User: The target is a YqcC-like domain-containing protein from Alteromonas: MNQANSSRHLAFINALEQLEAVMQQDGVWPDEVPNDQALKNAIGSKVPFAADCFSFEAWLAFVFIPKMRILLSQSHPIPAMQITPAAEVYLSPANQSTLSALKNIDDIASGDIG

The starting antibody Fv is: VH: EVQLVQSGAEVKKPGASVKVSCKASGYTFTDYWMHWVRQAPGQGLEWIGGILPSNGVAKYRRKFQGRVTMTADTSTSTVYMELSSLRSEDTAVYYCTRLFQNILGYHFDYWGQGTLVTVSS VL: DVQVTQSPSSLSASVGDRVTITCRSSQSFFEDDGKLFLSWYLHKPGKAPQLLIYGASNRASGVPDRFSGSGSGTDFTLTISSLQPEDFATYYCLQLFTAFYTFGQGTKVEIK

Computed backbone of the complex, before any changes:
């Protein structure tokens, strides 16, 4: 197993847990858990970030985070991503901890662990 | 060998606060989340929350949000859980436990010995 | 909140019996069958909980072959193929759903 990839995977795993924590701190973690049908609709959405059926916050909580955990568990390479630009459109500028956590996730995914 | 060693038993009055420590050794303390789980007498296990020691970011079960604070001291490899506004139903054994995650799953692999907190009027 | 329910809440069995404990969640959040987020623990009075199974089916180090886990989606099973006297304990499943770790209410196994 590649030691550099293991360290980057651990950093990404911890960054996902951190994102959950700061979303709670910023008050943006969704109040309601979607039922199975709502989640199926969001996963099947052809609209970026499932914007036709989920808020951006709900997409982060119930689609993005779980999917990344599954991909990492299957030894998939961390996919390239740029979530921060969308986050800056959808989230309030007051949600600085959440925005910073998403930037950190983007940096780790690009190979820039900072 | 990974070890998690907790502070000793506490007796508190309702309305007080308690702060339980968990000292970690045998691994890179800052790489792993530390979580807290409690068991009240006659009850099951209950997850309270967790903290990432590298930056002090914590998440809590909603029931405890506002009453619990978790902190970490990386110089002593020690995590603290403080629970305020204690009530008799907070009487429990409190455990710290390390979250481990690998390609096969998320789990609590090592546990502290437990700290009995008794809240009595 | 997602609820995690174990069945049965308690049972009595003889040494050598096959014991089956189920863990059911009220909801699934994943395209995957949920195995990544499910683990089983043994807890005896006066001792810390002990990890038995992680990732739904992987035995932790030192756990005897008589313990096995299975299941997917919202339904998971812990099986003890031949109950031993040292298996008297309460068993808990643990699930992670997004930000929340939720234990089942526990299953107390008593040896007749």

Where is the site?

Reply: It is mostly helical. Target residues H9 to Q25 include the acidic E17 and E20, a loop carries W29, and nonpolar L39, I43, P66 and I70 lie near R69 and S73. Numbering is sequential along each chain. All complexes here are models, and all outcomes are predicted from them rather than measured.

User: With the start as the reference, how does VL D32V/F37E/T98E fare?

Reply: The start has no reliably placed complex, so the contacts of its residues are unknown. This candidate ranks worse. It removes an acid from CDR-L1 and adds others there and in CDR-L3, but also lacks a dependable pose to explain the loss.

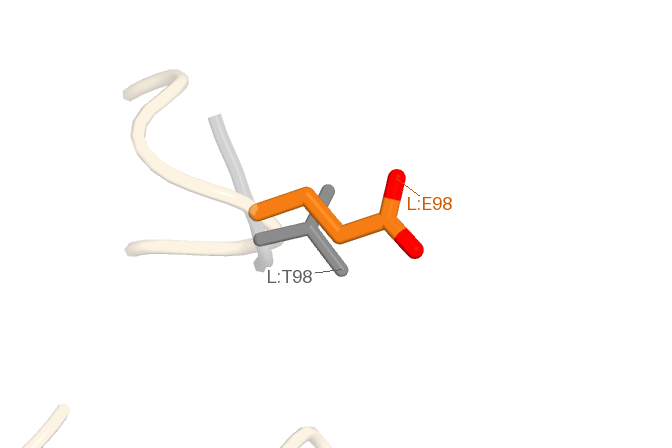
VL T98E, with the old binder overlaid on the new pose, the old side chain gray and the new orange; target residues, blue in close-ups, are too distant to appear. The close-ups each come from a single predicted structure, whose polar contacts are dashed; the text goes by what most predictions agree on, which may be fewer bonds.

User: What about VL F29L/F30I/F100H?

Reply: Replacing these phenylalanines, two in CDR-L1 and one in CDR-L3, gives a poorer predicted binder. Nonpolar aromatic surface shrinks, though the docking is too uncertain to say whether that matters.

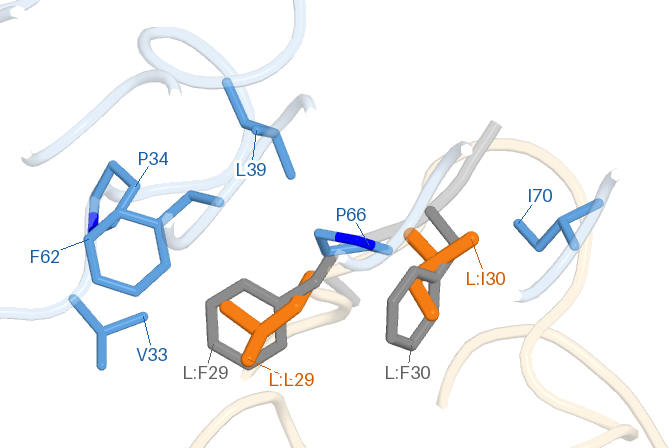
VL F29L/F30I with target L39, F62, P66 and I70.

User: And VH D31M/W33K?

Reply: CDR-H1 trades an acid and a large ring for flexible side chains, one of them positive. The candidate underperforms in silico, with no trustworthy contacts to show why.

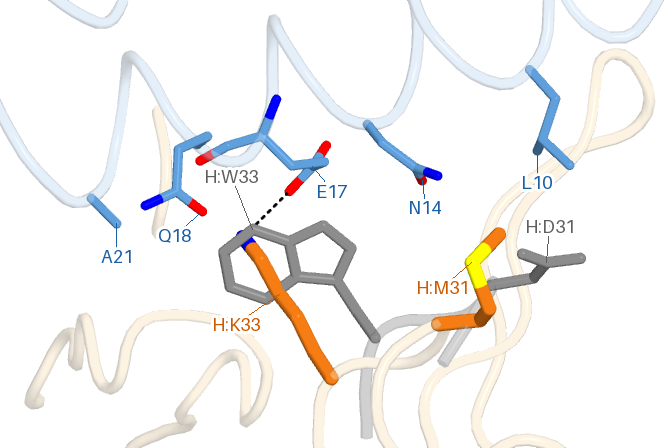
VH D31M/W33K with target L10, N14, E17 and Q18.

User: What does VH K59R with VL E31D do?

Reply: These mutations, in CDR-H2 and CDR-L1, keep each charge and alter its reach. They are predicted to diminish binding, and the binder's placement stays unresolved.

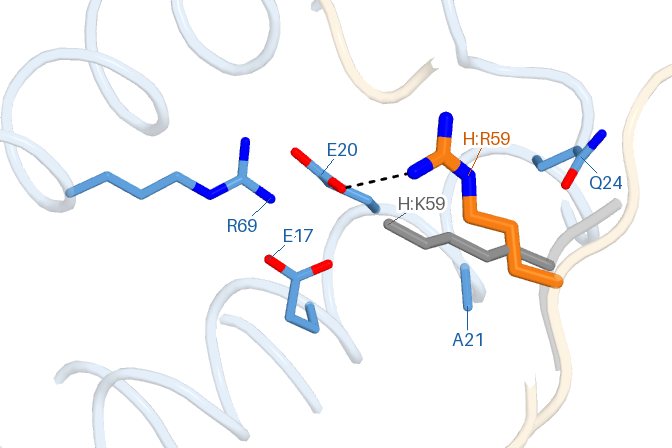
VH K59R with target E17, E20 and R69.

User: How about VL F30I/L96H/F100V?

Reply: Two rings become smaller branched side chains, and a CDR-L3 leucine turns polar. This ranks worse, again without interpretable contacts. Both candidates that remove VL F30 and F100 together have now lost.

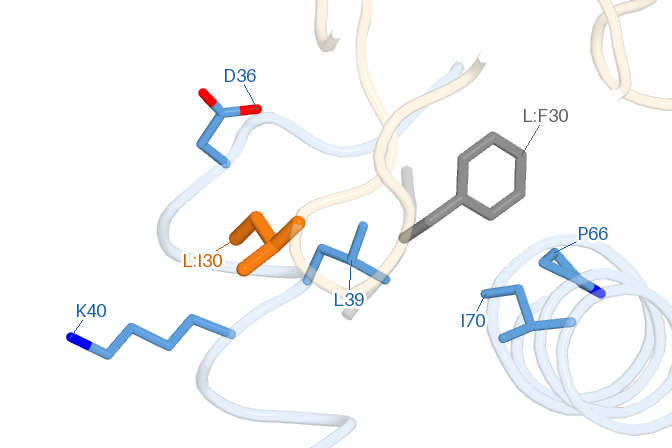
VL F30I with target L39, P66 and I70.

User: What happens with VH D31Y and VL T98L?

Reply: Small polar residues in CDR-H1 and CDR-L3 become larger and more hydrophobic. The result is a predicted loss, and the added bulk does not settle the pose.

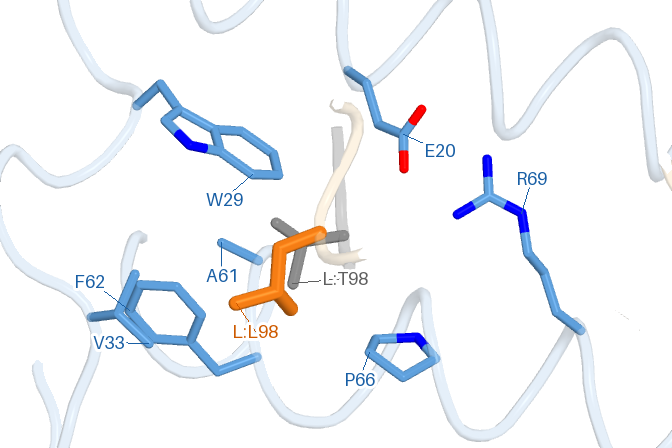
VL T98L with target W29, F62 and P66.

User: And VH K59R/Y106E?

Reply: The arginine now accompanies an acid in place of a CDR-H3 tyrosine. It is a poorer predicted binder, too uncertainly docked to blame either mutation. The start remains the reference.

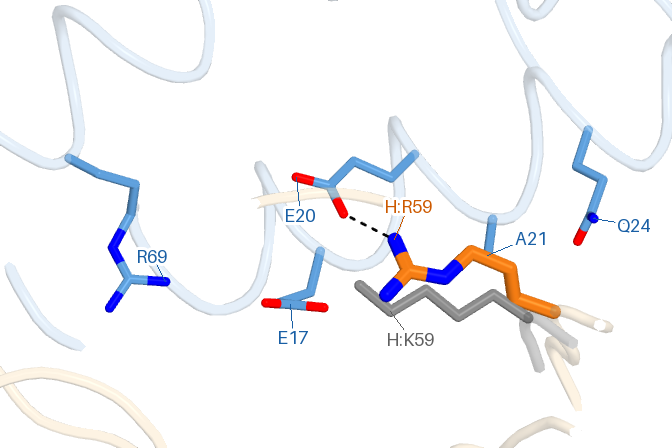
VH K59R with target E17, E20, A21 and Q24.

User: How does VH I103P with VL F29L compare?

Reply: The old residues, in CDR-H3 and CDR-L1, have no assignable partners. This candidate ranks far better and becomes the reference. A defined pose appears, with a backbone hydrogen bond from VH P103 to target S73, while VL L29 grazes target L39.

Proline restricts the backbone and may hold CDR-H3 in a suitable shape. VL F29L also appears in an earlier loser, but with other partners, so neither mutation can take sole credit.

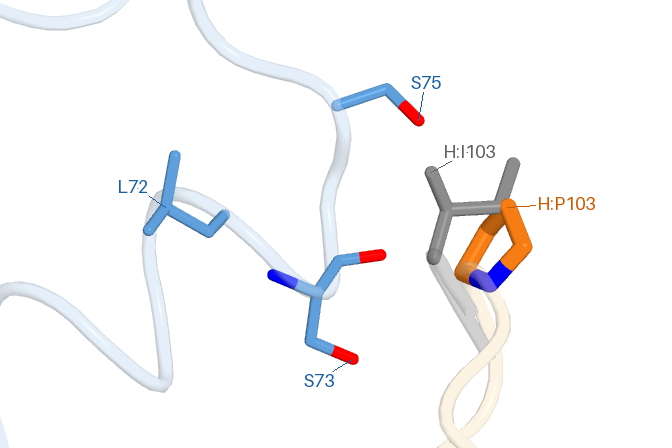
VH I103P with target L72, S73 and S75.

User: From there, what about VH D31N with VL L29W?

Reply: VH D31 rests against target L10 and makes a backbone hydrogen bond to target N14, while VL L29 only brushes target L39. The predicted loss is large.

VH N31 keeps the hydrogen bond, and VL W29 spreads over target L39, F62 and P66. Some packing appears elsewhere, but VH L52 and V57 leave target N14 and Q18, and VH Y106 loses its hydrogen bond to target R69. The bulky indole may shift the whole binder, so fuller local packing need not mean a better interface.

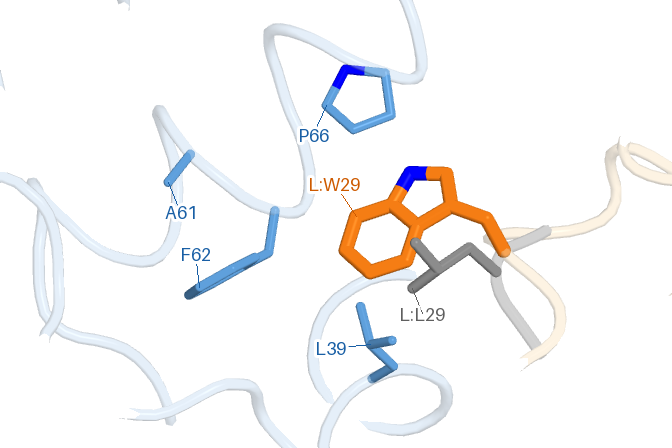
VL L29W with target L39, A61, F62 and P66.

User: What comes of VH W33H/N102S/P103N?

Reply: VH W33 covers target N14, E17 and Q18, and VH N102 and P103 make backbone hydrogen bonds to target S73. The candidate underperforms the reference in silico.

VH H33 reaches only target E17, and the new CDR-H3 residues touch target S73 without those bonds. VH D31 and Y106 lose hydrogen bonds too, and VH K59 nears the like-charged target R69. A smaller ring and a looser loop could both contribute.

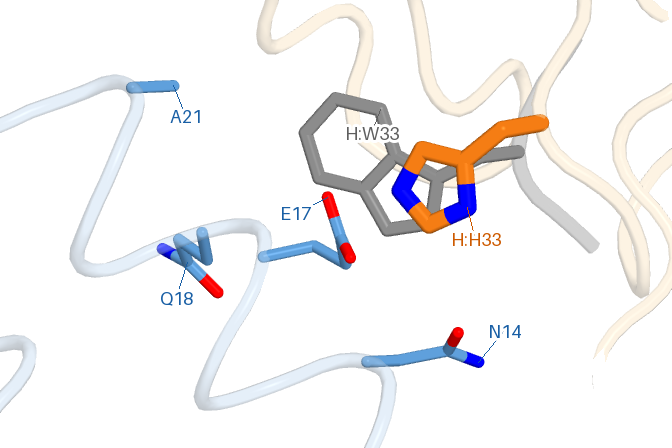
VH W33H with target N14, E17, Q18 and A21.

User: And VH L104F/Y106K?

Reply: In CDR-H3, VH L104 just reaches target S73, while VH Y106 lies against target R69 and S73 and hydrogen-bonds to that arginine's backbone. The pair is predicted to boost binding and is carried into the reference.

VH F104 sits against target S73, and VH K106 forms a salt bridge with target E17, although it is also near the positive R69. CDR-H2 packing shifts toward target Q18, A21 and V22, while VH D31 loses its contacts. The charge pairing and new packing plausibly outweigh the costs. That would fit the earlier loss with an acid at VH 106, though neither substitution is tested alone.

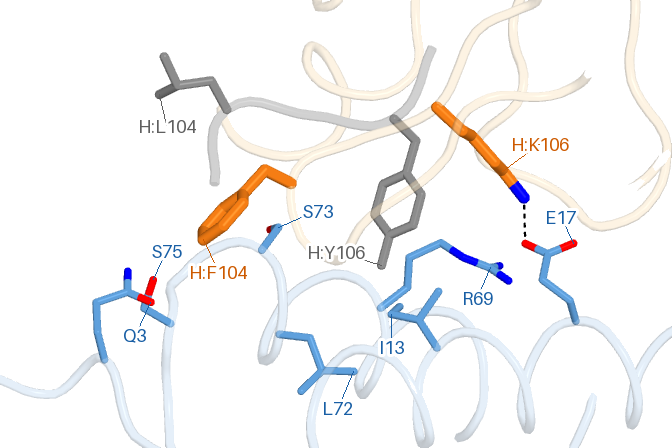
VH L104F/Y106K with target E17, R69 and S73.

User: What about VH V57R with VL Q27K/F100I?

Reply: VH V57 in CDR-H2 contacts target A21 and V22, VL Q27 in CDR-L1 hydrogen-bonds to the backbone of target P34, and VL F100 leans on target Q24 and W29. This ranks far worse, and the pose becomes unreliable. A long charged residue may suit that small nonpolar patch badly, or the lost ring may matter, but there are no dependable contacts to decide it.

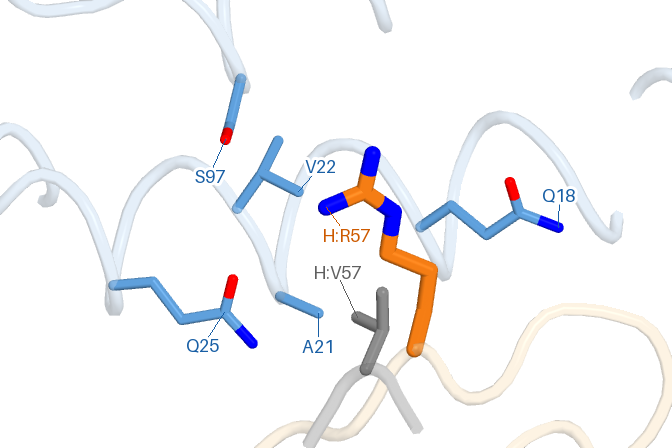
VH V57R with target Q18, A21, V22 and Q25.

User: How does VH W33H with VL F100M do?

Reply: In the reference, VH W33 meets target E17 and Q18, and VL F100 meets target Q24 and W29. The candidate is a far poorer predicted binder.

VH H33 stays on target E17 and hydrogen-bonds to Q18, but VL M100 only skims target Q24, and VH Q101 comes off target E17. Losing aromatic packing against target W29 is a plausible cause, though the histidine may share the blame.

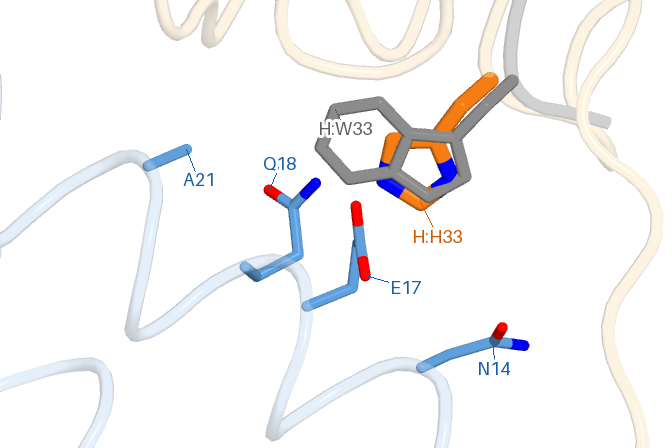
VH W33H beside target N14, E17 and Q18.

User: And VH Q101W with VL D33W/F100L?

Reply: VH Q101 in CDR-H3 lies against target I13 and E17. VL D33 in CDR-L1 touches target I70 and hydrogen-bonds to target Q74, and VL F100 covers target Q24 and W29. The outcome is a large predicted loss, with no settled pose. Two tryptophans may crowd places that held smaller polar residues, and the VL F100 ring is again missing.

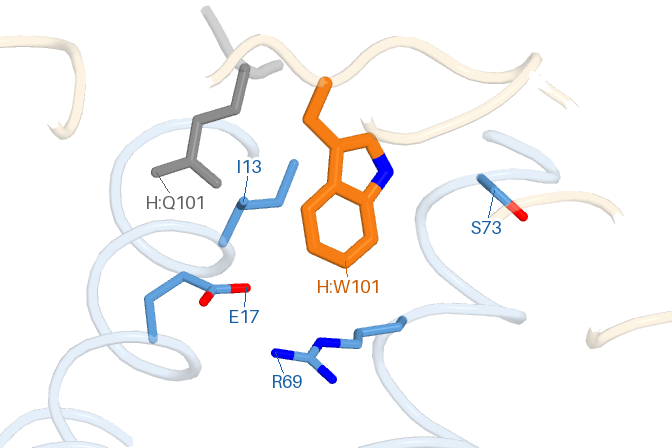
VH Q101W with target I13, E17, R69 and S73.

User: What does VH W33N/L52F with VL Q27F give?

Reply: VH W33 contacts target E17 and Q18, VH L52 in CDR-H2 contacts target Q18, and VL Q27 bonds to the backbone of target P34. This candidate outperforms the reference in silico and replaces it.

VH N33 makes no consistent contact, but VH F52 now covers target E17 and Q18, apparently taking over the tryptophan's role. VL F27 settles on target L39, and VL L29 reaches target P66. This nonpolar packing may compensate for VH V57 leaving target A21 and V22, and for VL D33 losing its bond to target Q74. The mutations' separate effects are unknown.

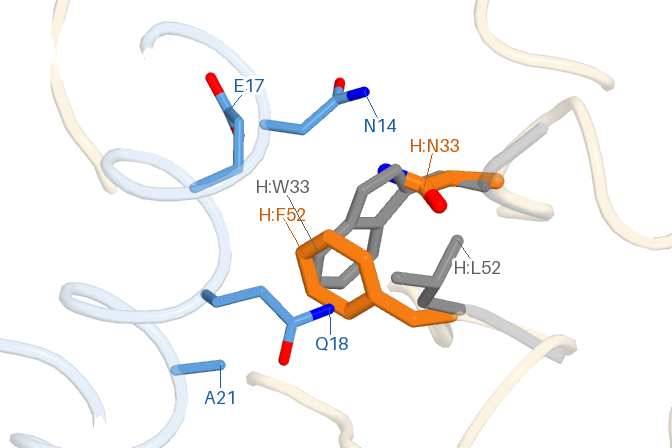
VH W33N/L52F with target N14, E17, Q18 and A21.

User: Which design is best overall?

Reply: The one carrying VH W33N/L52F/I103P/L104F/Y106K and VL Q27F/F29L. It ranks far better than the start and has a confidently modeled interface: VH: EVQLVQSGAEVKKPGASVKVSCKASGYTFTDYNMHWVRQAPGQGLEWIGGIFPSNGVAKYRRKFQGRVTMTADTSTSTVYMELSSLRSEDTAVYYCTRLFQNPFGKHFDYWGQGTLVTVSS VL: DVQVTQSPSSLSASVGDRVTITCRSSFSLFEDDGKLFLSWYLHKPGKAPQLLIYGASNRASGVPDRFSGSGSGTDFTLTISSLQPEDFATYYCLQLFTAFYTFGQGTKVEIK

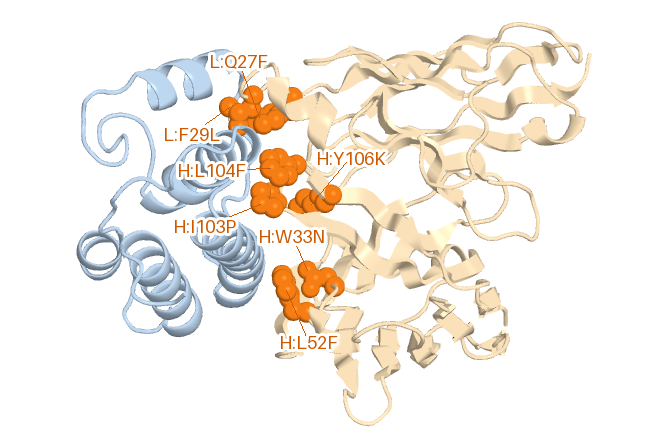
The whole final complex, with the target pale blue, the binder pale orange and side chains that differ from the start as orange spheres.

User: What does this target want from a binder?

Reply: The mutations come in groups, so preferences at single positions are inferences. At the acidic helix, the predictions favor lysines, with VH K59 pairing with target E17 and E20, and VH K106 with E17. They also favor a nonpolar ring over target E17 and Q18, here VH F52, with polar VH Q101 and N55 hydrogen-bonding to target N14 and Q18 respectively. In CDR-H3, rigid VH P103 fits against target H9, L10, I13 and L72, beside VH F104 on target S73.

From VL, the predictions favor hydrophobic coverage. VL F27, L29 and F30 spread over target L39, I43, P66 and I70, VL F37 and F97 lie against target R69, and VL F100 meets target Q24 and W29.

They argue against replacing VL F100, since every candidate that does so ranks worse. They also suggest avoiding tryptophan at VL 29, VL 33 or VH 101, histidine at VH 33, arginine at VH 57 or 59, and an acid at VH 106.